Designing a minibinder against DNA polymerase III subunit psi

The starting design is a 72-residue helical minibinder that rests its first and third helices against DNA polymerase III subunit psi from Polynucleobacter. Nothing here has been assayed: the structures and all effects on binding are computed predictions.

Target sequence: MNTLSNSNSALLKEMGISEWVAKDSAQAPQIEEPTPVSSQAKPRGIWWFFGIKPKGDAEILFQNLIRVLGLDSKEWLWCEPANKAKLARPDEALPVISIAFGGQAVQAMTGERDPLEELRDTILELNREGLEEIPLVPSFTLEHFIARPQDKRLLWQDLLLAKSVLHSL

Starting binder sequence: MSEAERANALQREVFRFLRELKKMRSAGGLRRAFEERMAALKRRFGETEALRRIYAFAREQMEHLVEKIEAQ

Backbone model:
Amino acid sequence: MNTLSNSNSALLKEMGISEWVAKDSAQAPQIEEPTPVSSQAKPRGIWWFFGIKPKGDAEILFQNLIRVLGLDSKEWLWCEPANKAKLARPDEALPVISIAFGGQAVQAMTGERDPLEELRDTILELNREGLEEIPLVPSFTLEHFIARPQDKRLLWQDLLLAKSVLHSL
Amino acid sequence: MSEAERANALQREVFRFLRELKKMRSAGGLRRAFEERMAALKRRFGETEALRRIYAFAREQMEHLVEKIEAQ
């Protein structure tokens, strides 16, 4: 059960969100009203995404995630783990939530050595001096969800957990 | 300690504790451990309005974990 207590996430899955619908929403009926999730008061915050920069279908999937989350270009950034030393707290006093895509990215950003399956559905801390309070939600790679579309329900669960954490900040 | 530092410290304690709870296999035991730890955290950090969201989040996650156990 999703911790956000939002039945819309289950409804979205039943309405075909679990289907792969890369940028091509014209192929599936536009979700007439993705509104309950996207129209609810969005928590103010910045989203940090960690992983190998997506290309091809993975980039399309990522852009769909940005659209579903309702994030504009100032509300997120992508950072490859090799560049974590360059991260800096946003200028404003906005909370930050992060998601790492894939076990290698999770290990690089947190130092956690457990298998990804044991880490998912938990909240980890960044292993980066000065940023330890920034929470991190572990997930599979975007490429994993391209190869196994049936697992997109798990991606959605990870996003909802991240939203719930951000709301609590 | 500033208000922000207090909230960050509580948040980290809660996230670490929730990882411990996820390993438990008994709904009753999980609930008891949760209530005991929350009582201790509230004595240590207080229950200011700024911290209330963190405590509410912790309870939501505990209920999620219990639901998973009971669905097995």
């Amino acid at each position: 059960m999703n911790t956000l207590s939002n039945s819309n996430s289950a409804l979205l899955k039943e309405m075909g969100i679990s289907e792969w619908v890369a940028k091509d929403s014209a192929q599936a009926p536009q979700i007439e009203e993705p509104t309950p999730v996207s129209s609810q008061a969005k928590p103010r915050g910045i989203w940090w995404f960690f992983g190998i920069k997506p290309k091809g279908d993975a980039e399309i999937l990522f852009q769909n995630l940005i659209r579903v989350l309702g994030l504009d270009s100032k509300e997120w950034l992508w950072c490859e783990p090799a560049n974590k030393a360059k991260l800096a707290r946003p200028d404003e006093a906005l909370p930050v939530i992060s998601i790492a895509f894939g076990g290698q990215a999770v290990q690089a950003m947190t130092g956690e050595r457990d298998p990804l399956e044991e880490l998912r559905d938990t909240i980890l801390e960044l292993n980066r001096e000065g940023l330890e309070e920034i929470p991190l939600v572990p997930s599979f790679t975007l490429e994993h969800f391209i190869a196994r579309p049936q697992d997109k329900r798990l991606l959605w669960q990870d996003l909802l957990l991240a939203k719930s954490v951000l709301h609590s900040l | 300690m500033s208000e922000a530092e207090r909230a960050n410290a509580l948040q980290r304690e809660v996230f670490r504790f929730l990882r411990e709870l996820k390993k438990m296999r008994s709904a009753g035991g999980l609930r008891r451990a949760f209530e005991e730890r929350m009582a201790a955290l509230k004595r240590r950090f207080g229950e200011t309005e700024a911290l209330r969201r963190i405590y509410a989040f912790a309870r939501e996650q505990m209920e999620h974990l219990v639901e998973k156990i009971e669905a097995q």

Binder F15 and F57 lie on a nonpolar patch around target I123. Nearby, binder R12, R16, R19 and K68 pair with acidic target side chains. Each candidate is built from, and compared with, the best design so far, called the incumbent.

1. Do E60->K, Q61->R and E67->G together enhance binding? No, predicted binding is greatly diminished. In helix 3, binder E60 and Q61 graze target S164, Q61 also brushes target L161, and E67 has no lasting contact. The candidate has no reliable placement on the target. Added positive charge or a helix-loosening glycine could be responsible, but the edits cannot be separated.

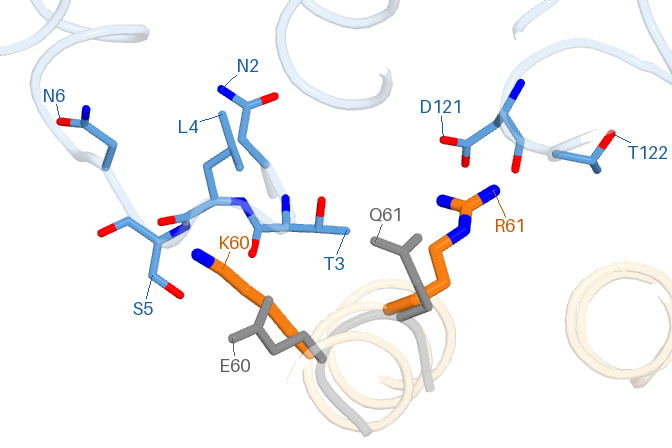
Q61->R and E60->K overlaid on the incumbent's pose near target D121, T122 and N2 to N6, with old side chains gray, new ones orange and target residues blue. Dashes in these pictures mark polar contacts in a single prediction; the discussion ignores those that don't recur across predictions.

2. Would swapping the incumbent for the R53->M candidate be an improvement? No, the prediction is a large setback. Arginine and methionine both rest against target S168 from helix 3, so the contacts do not explain the drop. Arginine's charge may matter near this acidic surface.

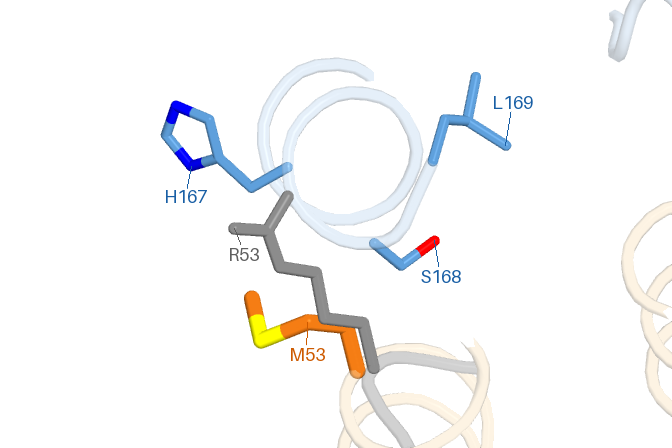
R53->M beside target H167, S168 and L169.

3. Is the version with R12->L, R53->F and F57->L a better binder? No, it is predicted to be far poorer. The edits remove binder R12's salt bridge to target E125, replace the arginine at target S168, and shrink the side chain covering target I123, L161, S164, V165 and S168. No dependable pose emerges, and any of these edits could be the cause.

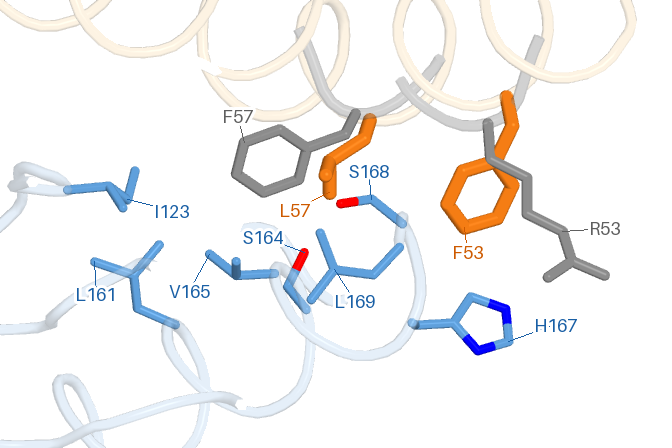
F57->L and R53->F overlaid on the incumbent's pose near target I123, L161, V165 and S168.

4. Were the binder to carry F15->Y, how would it fare? Likely better than the incumbent. In helix 1, tyrosine keeps phenylalanine's packing on target I123 and P135 and also reaches target E125, although binder R16 loses its salt bridge to that residue. A ring with a polar tip probably suits this border between nonpolar and acidic surface. The candidate becomes the incumbent.

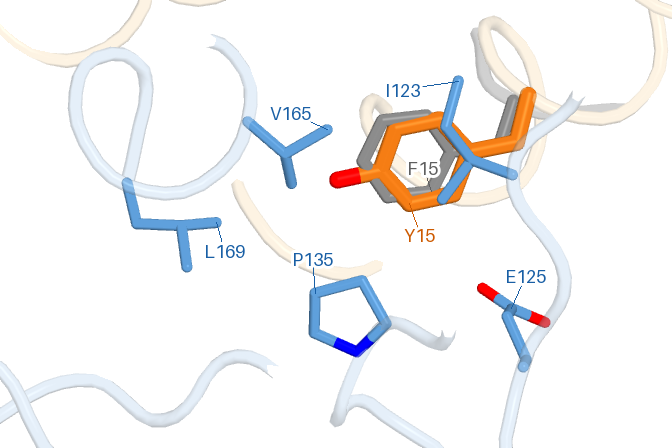
F15->Y beside target I123, E125 and P135.

5. Is binding enhanced by N8->E, G28->D and Q61->R? Yes, it is predicted to be enhanced. Where glutamine only grazed the target, binder R61 packs on target L161 and binds target D121 through a salt bridge and a backbone hydrogen bond. Binder K22 gains a hydrogen bond to the backbone of target E117, and binder H64 now packs on target D121. Binder position 8 still touches target E133, now with a like charge, while position 28 in helix 2 makes no lasting contact either way. R61 is a plausible source of the gain, but it is not tested alone and also appeared in the unsuccessful first candidate. All three edits carry forward.

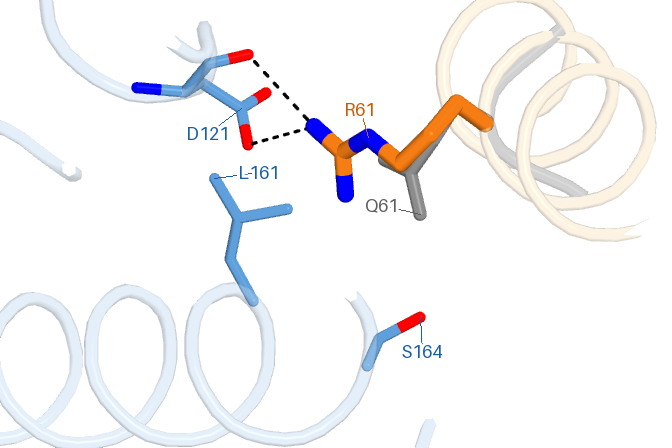
Q61->R beside target D121, L161 and S164.

6. Would adopting F57->Y improve on the incumbent? No, it is a major predicted setback. Tyrosine adds a hydrogen bond to target S164 but loses target L161. Elsewhere, binder R16 and R53 gain polar contacts, while Y15 leaves target E125 and R19 loses its salt bridge to target D114. The hydroxyl may fit poorly in this largely nonpolar site and shift the binder.

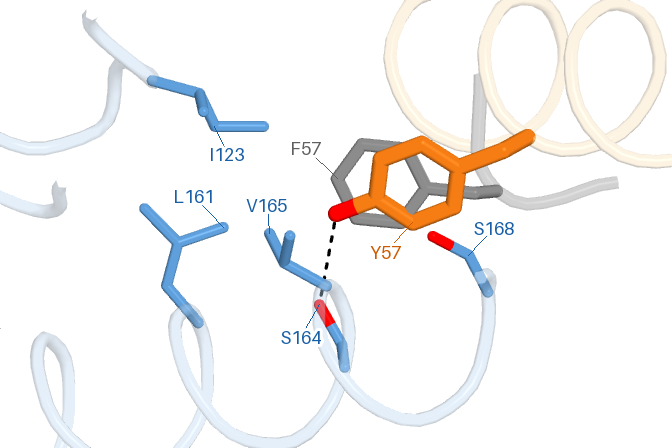
F57->Y among target I123, L161, S164, V165 and S168.

7. Do R12->Q, R19->E and K68->R make a better binder? No, a much poorer one is predicted, with no convincing pose. In the incumbent, these positions form salt bridges to target E125, to E112 and D114, and to D121, respectively. Placing an acid at binder position 19, facing target acids, is a likely problem, though it is not isolated.

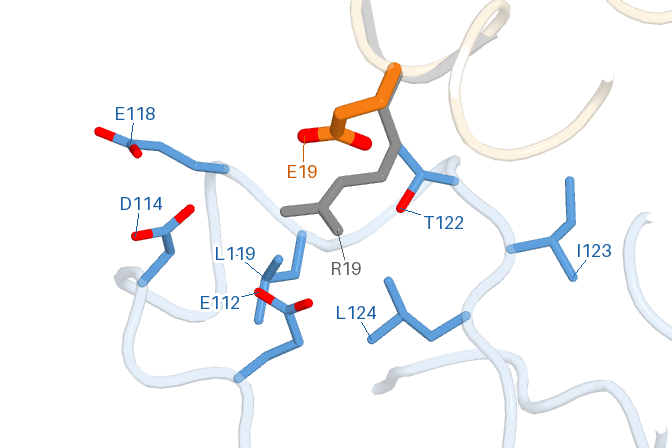
R19->E overlaid on the incumbent's pose near target E112, D114, T122 and L124.

8. How would a binder carrying Y15->D fare? Likely far worse than the incumbent, and its position on the target becomes uncertain. Aspartate removes the ring covering target I123 and P135 and would put negative charge near target E125. Both changes probably hurt.

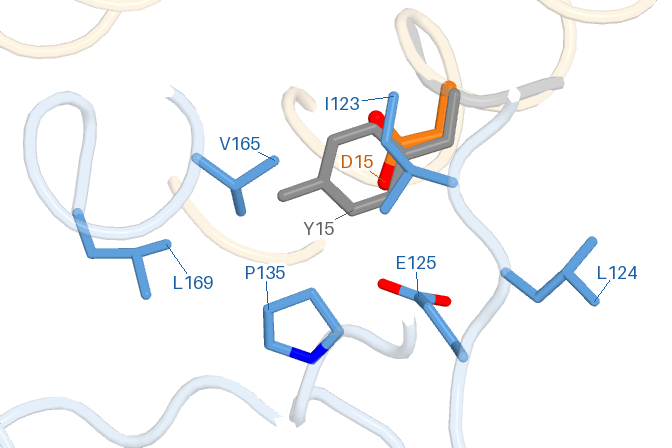
Y15->D overlaid on the incumbent's pose near target I123, E125 and P135.

9. Does L18->A enhance binding? No, computed binding is sharply diminished. Leucine in helix 1 only brushes target I123, and alanine makes no lasting contact. Binder R53 also moves from target S168 to the backbone of target H167. These small changes hardly explain the loss, so leucine may help support the binder's fold or its neighboring interface side chains.

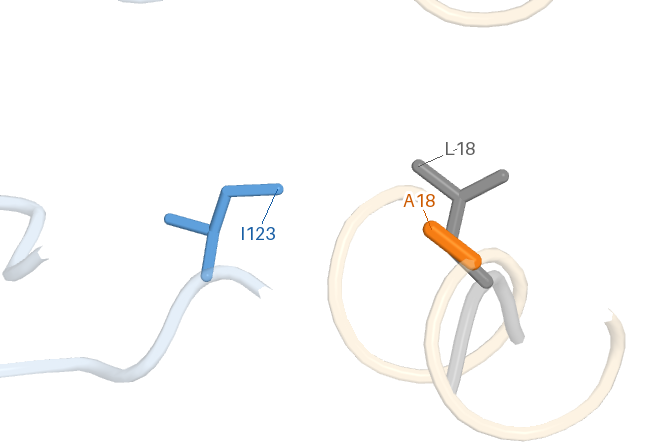
L18->A beside target I123.

10. Would switching to the Q11->M candidate be an improvement? No, it is modelled as a large setback. In the incumbent, binder Q11 in helix 1 hydrogen-bonds to target E125 and the backbone of target E133. Methionine cannot donate such bonds, which may be why the candidate finds no reliable pose.

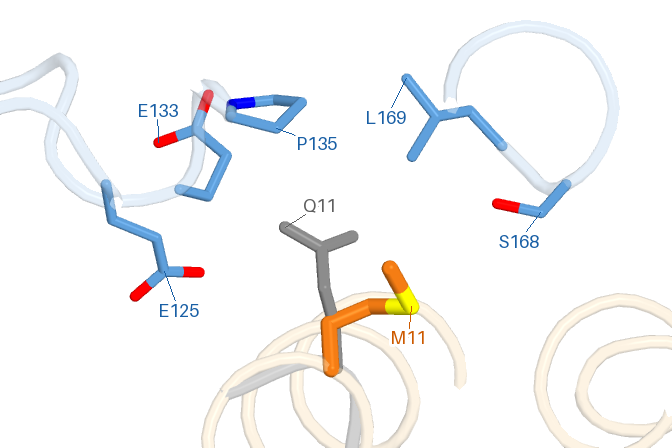
Q11->M overlaid on the incumbent's pose near target E125, E133 and P135.

11. Is the Y15->V, L18->F and F57->I version the better binder? No, it is expected to be much poorer. All three binder positions meet target I123 in the incumbent, and the candidate cannot be placed with confidence. A new ring at 18 apparently cannot make up for smaller, branched side chains at 15 and 57, though each edit's share is unknown.

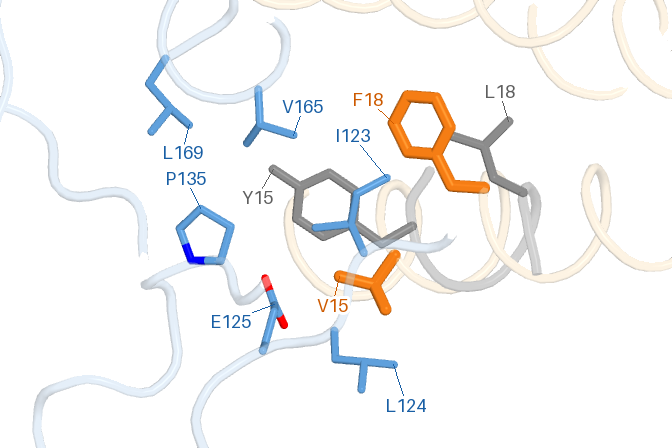
Y15->V and L18->F overlaid on the incumbent's pose near target I123, E125 and P135.

12. Were the binder to carry E8->M, how would it compare? Likely on par with the incumbent. Methionine keeps the packing on target E133 and removes the like-charge pairing. This suggests that charge matters little at this spot near the start of helix 1. E8 stays.

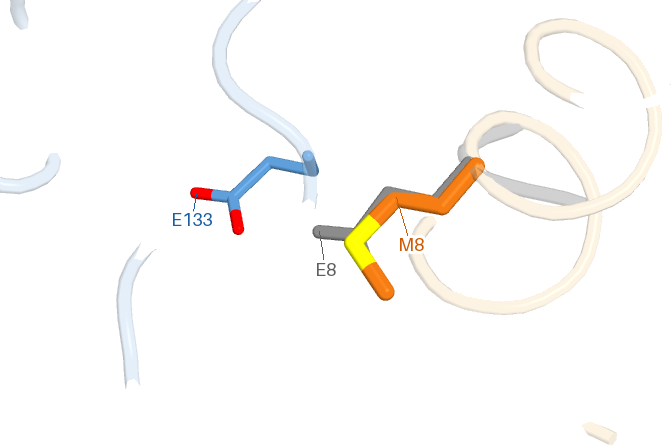
E8->M beside target E133.

13. Is binding enhanced by Y15->L? No, predicted binding falls steeply. Leucine keeps target I123 but misses E125 and P135. Binder Q11, R12 and R16 pick up contacts, while R19 loses target D114, K22 loses target E117, and R12 stops packing on target E125. Nonpolar character alone seems insufficient here without the reach of a ring.

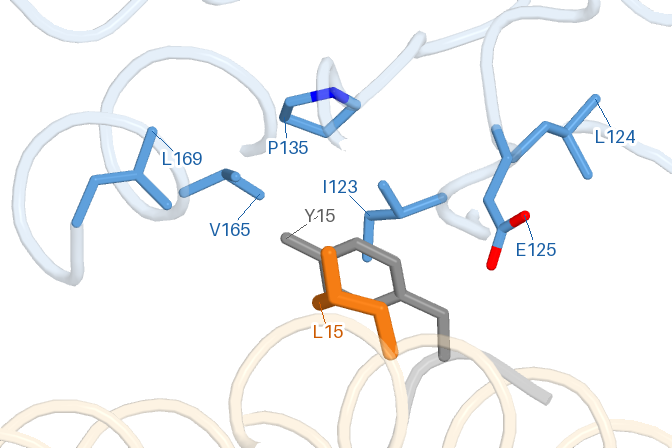
Y15->L beside target I123, E125 and P135.

14. Would taking R12->K, K22->H and R53->M improve on the incumbent? No, the computed result is a large setback. Binder K12 loses the salt bridge to target E125. Binder H22 packs on target L119, D121 and T122 and keeps backbone hydrogen bonds to target E118 and R120, but not E117. Binder M53 gives up target S168 and L169 and merely grazes H167. R53->M was already costly alone, so the cost of the other edits is unclear.

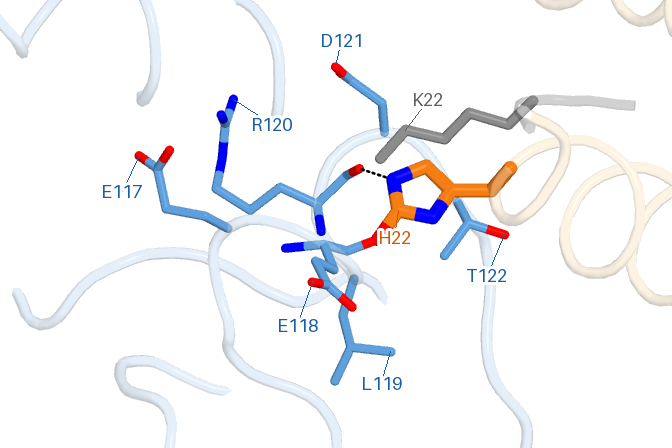
K22->H beside the target stretch from E117 to T122.

15. Do L18->I, F57->Y and H64->W give a better binder? No, it is predicted to be far poorer. Binder I18 loses the light touch on target I123, Y57 keeps only target V165 and S168, and W64 packs on target D121 without histidine's hydrogen bond. Binder Q11, Y15 and R19 also lose contacts. F57->Y was harmful alone and may account for much of this.

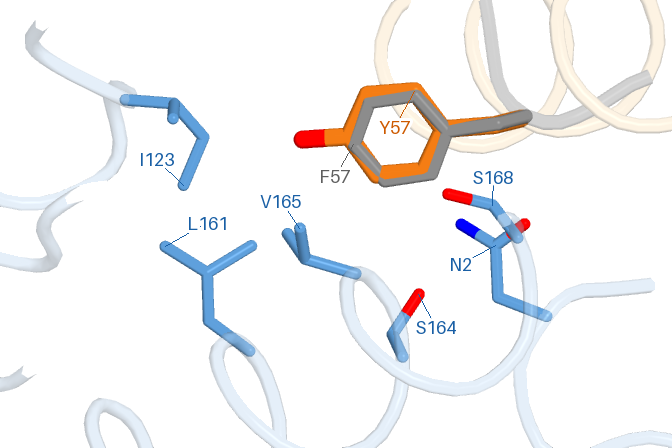
F57->Y near target I123, L161, S164, V165 and S168.

16. How would the binder fare with R53->Q, F57->M and K68->F? Likely far worse than the incumbent, with no trustworthy pose. In helix 3, the edits replace the arginine contacting target S168 and L169, remove the ring from the nonpolar patch, and eliminate a salt bridge to target D121. Each loss could contribute.

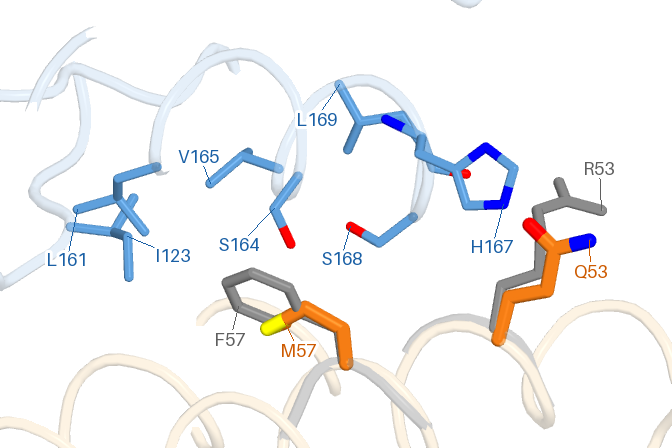
F57->M and R53->Q overlaid on the incumbent's pose near target I123, L161, V165 and S168.

The best design overall is candidate 5, carrying N8->E, F15->Y, G28->D and Q61->R. Its interface is modelled with confidence, and it is predicted to bind far better than the starting design.

Final binder sequence: MSEAERAEALQREVYRFLRELKKMRSADGLRRAFEERMAALKRRFGETEALRRIYAFARERMEHLVEKIEAQ

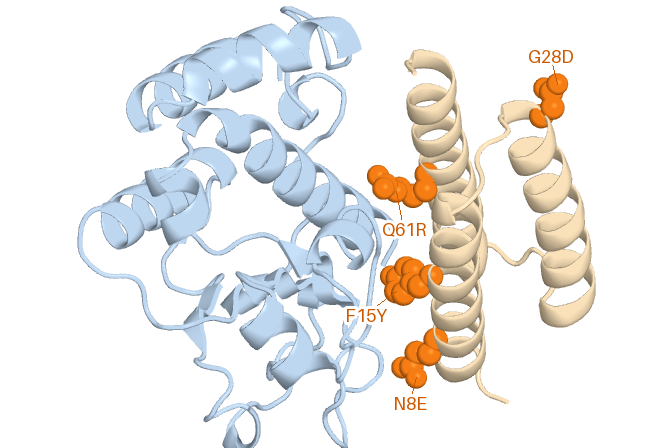
The final complex, with the target pale blue, the binder pale orange and side chains that differ from the start as orange spheres.

For this target, the predictions favor aromatic packing surrounded by positive charges and hydrogen-bond donors. Binder position 15 does best with tyrosine across target I123, E125 and P135, and position 57 with phenylalanine against target I123, L161 and V165. Single edits also support keeping the binder's glutamine at 11, leucine at 18 and arginine at 53.

Around that center, the favored design pairs binder R12 with target E125, R19 with target E112 and D114, and K22 with the target backbone at E117, E118 and R120. Binder R61, H64 and K68 gather around target D121. These positions were changed only in groups, so their individual value is less certain. Binder position 8 accepts glutamate or methionine.

The predictions argue against leucine or aspartate at binder position 15, tyrosine at 57, alanine at 18, and methionine at 11 or 53. More tentatively, they discourage removing positive charges that face the target's acids.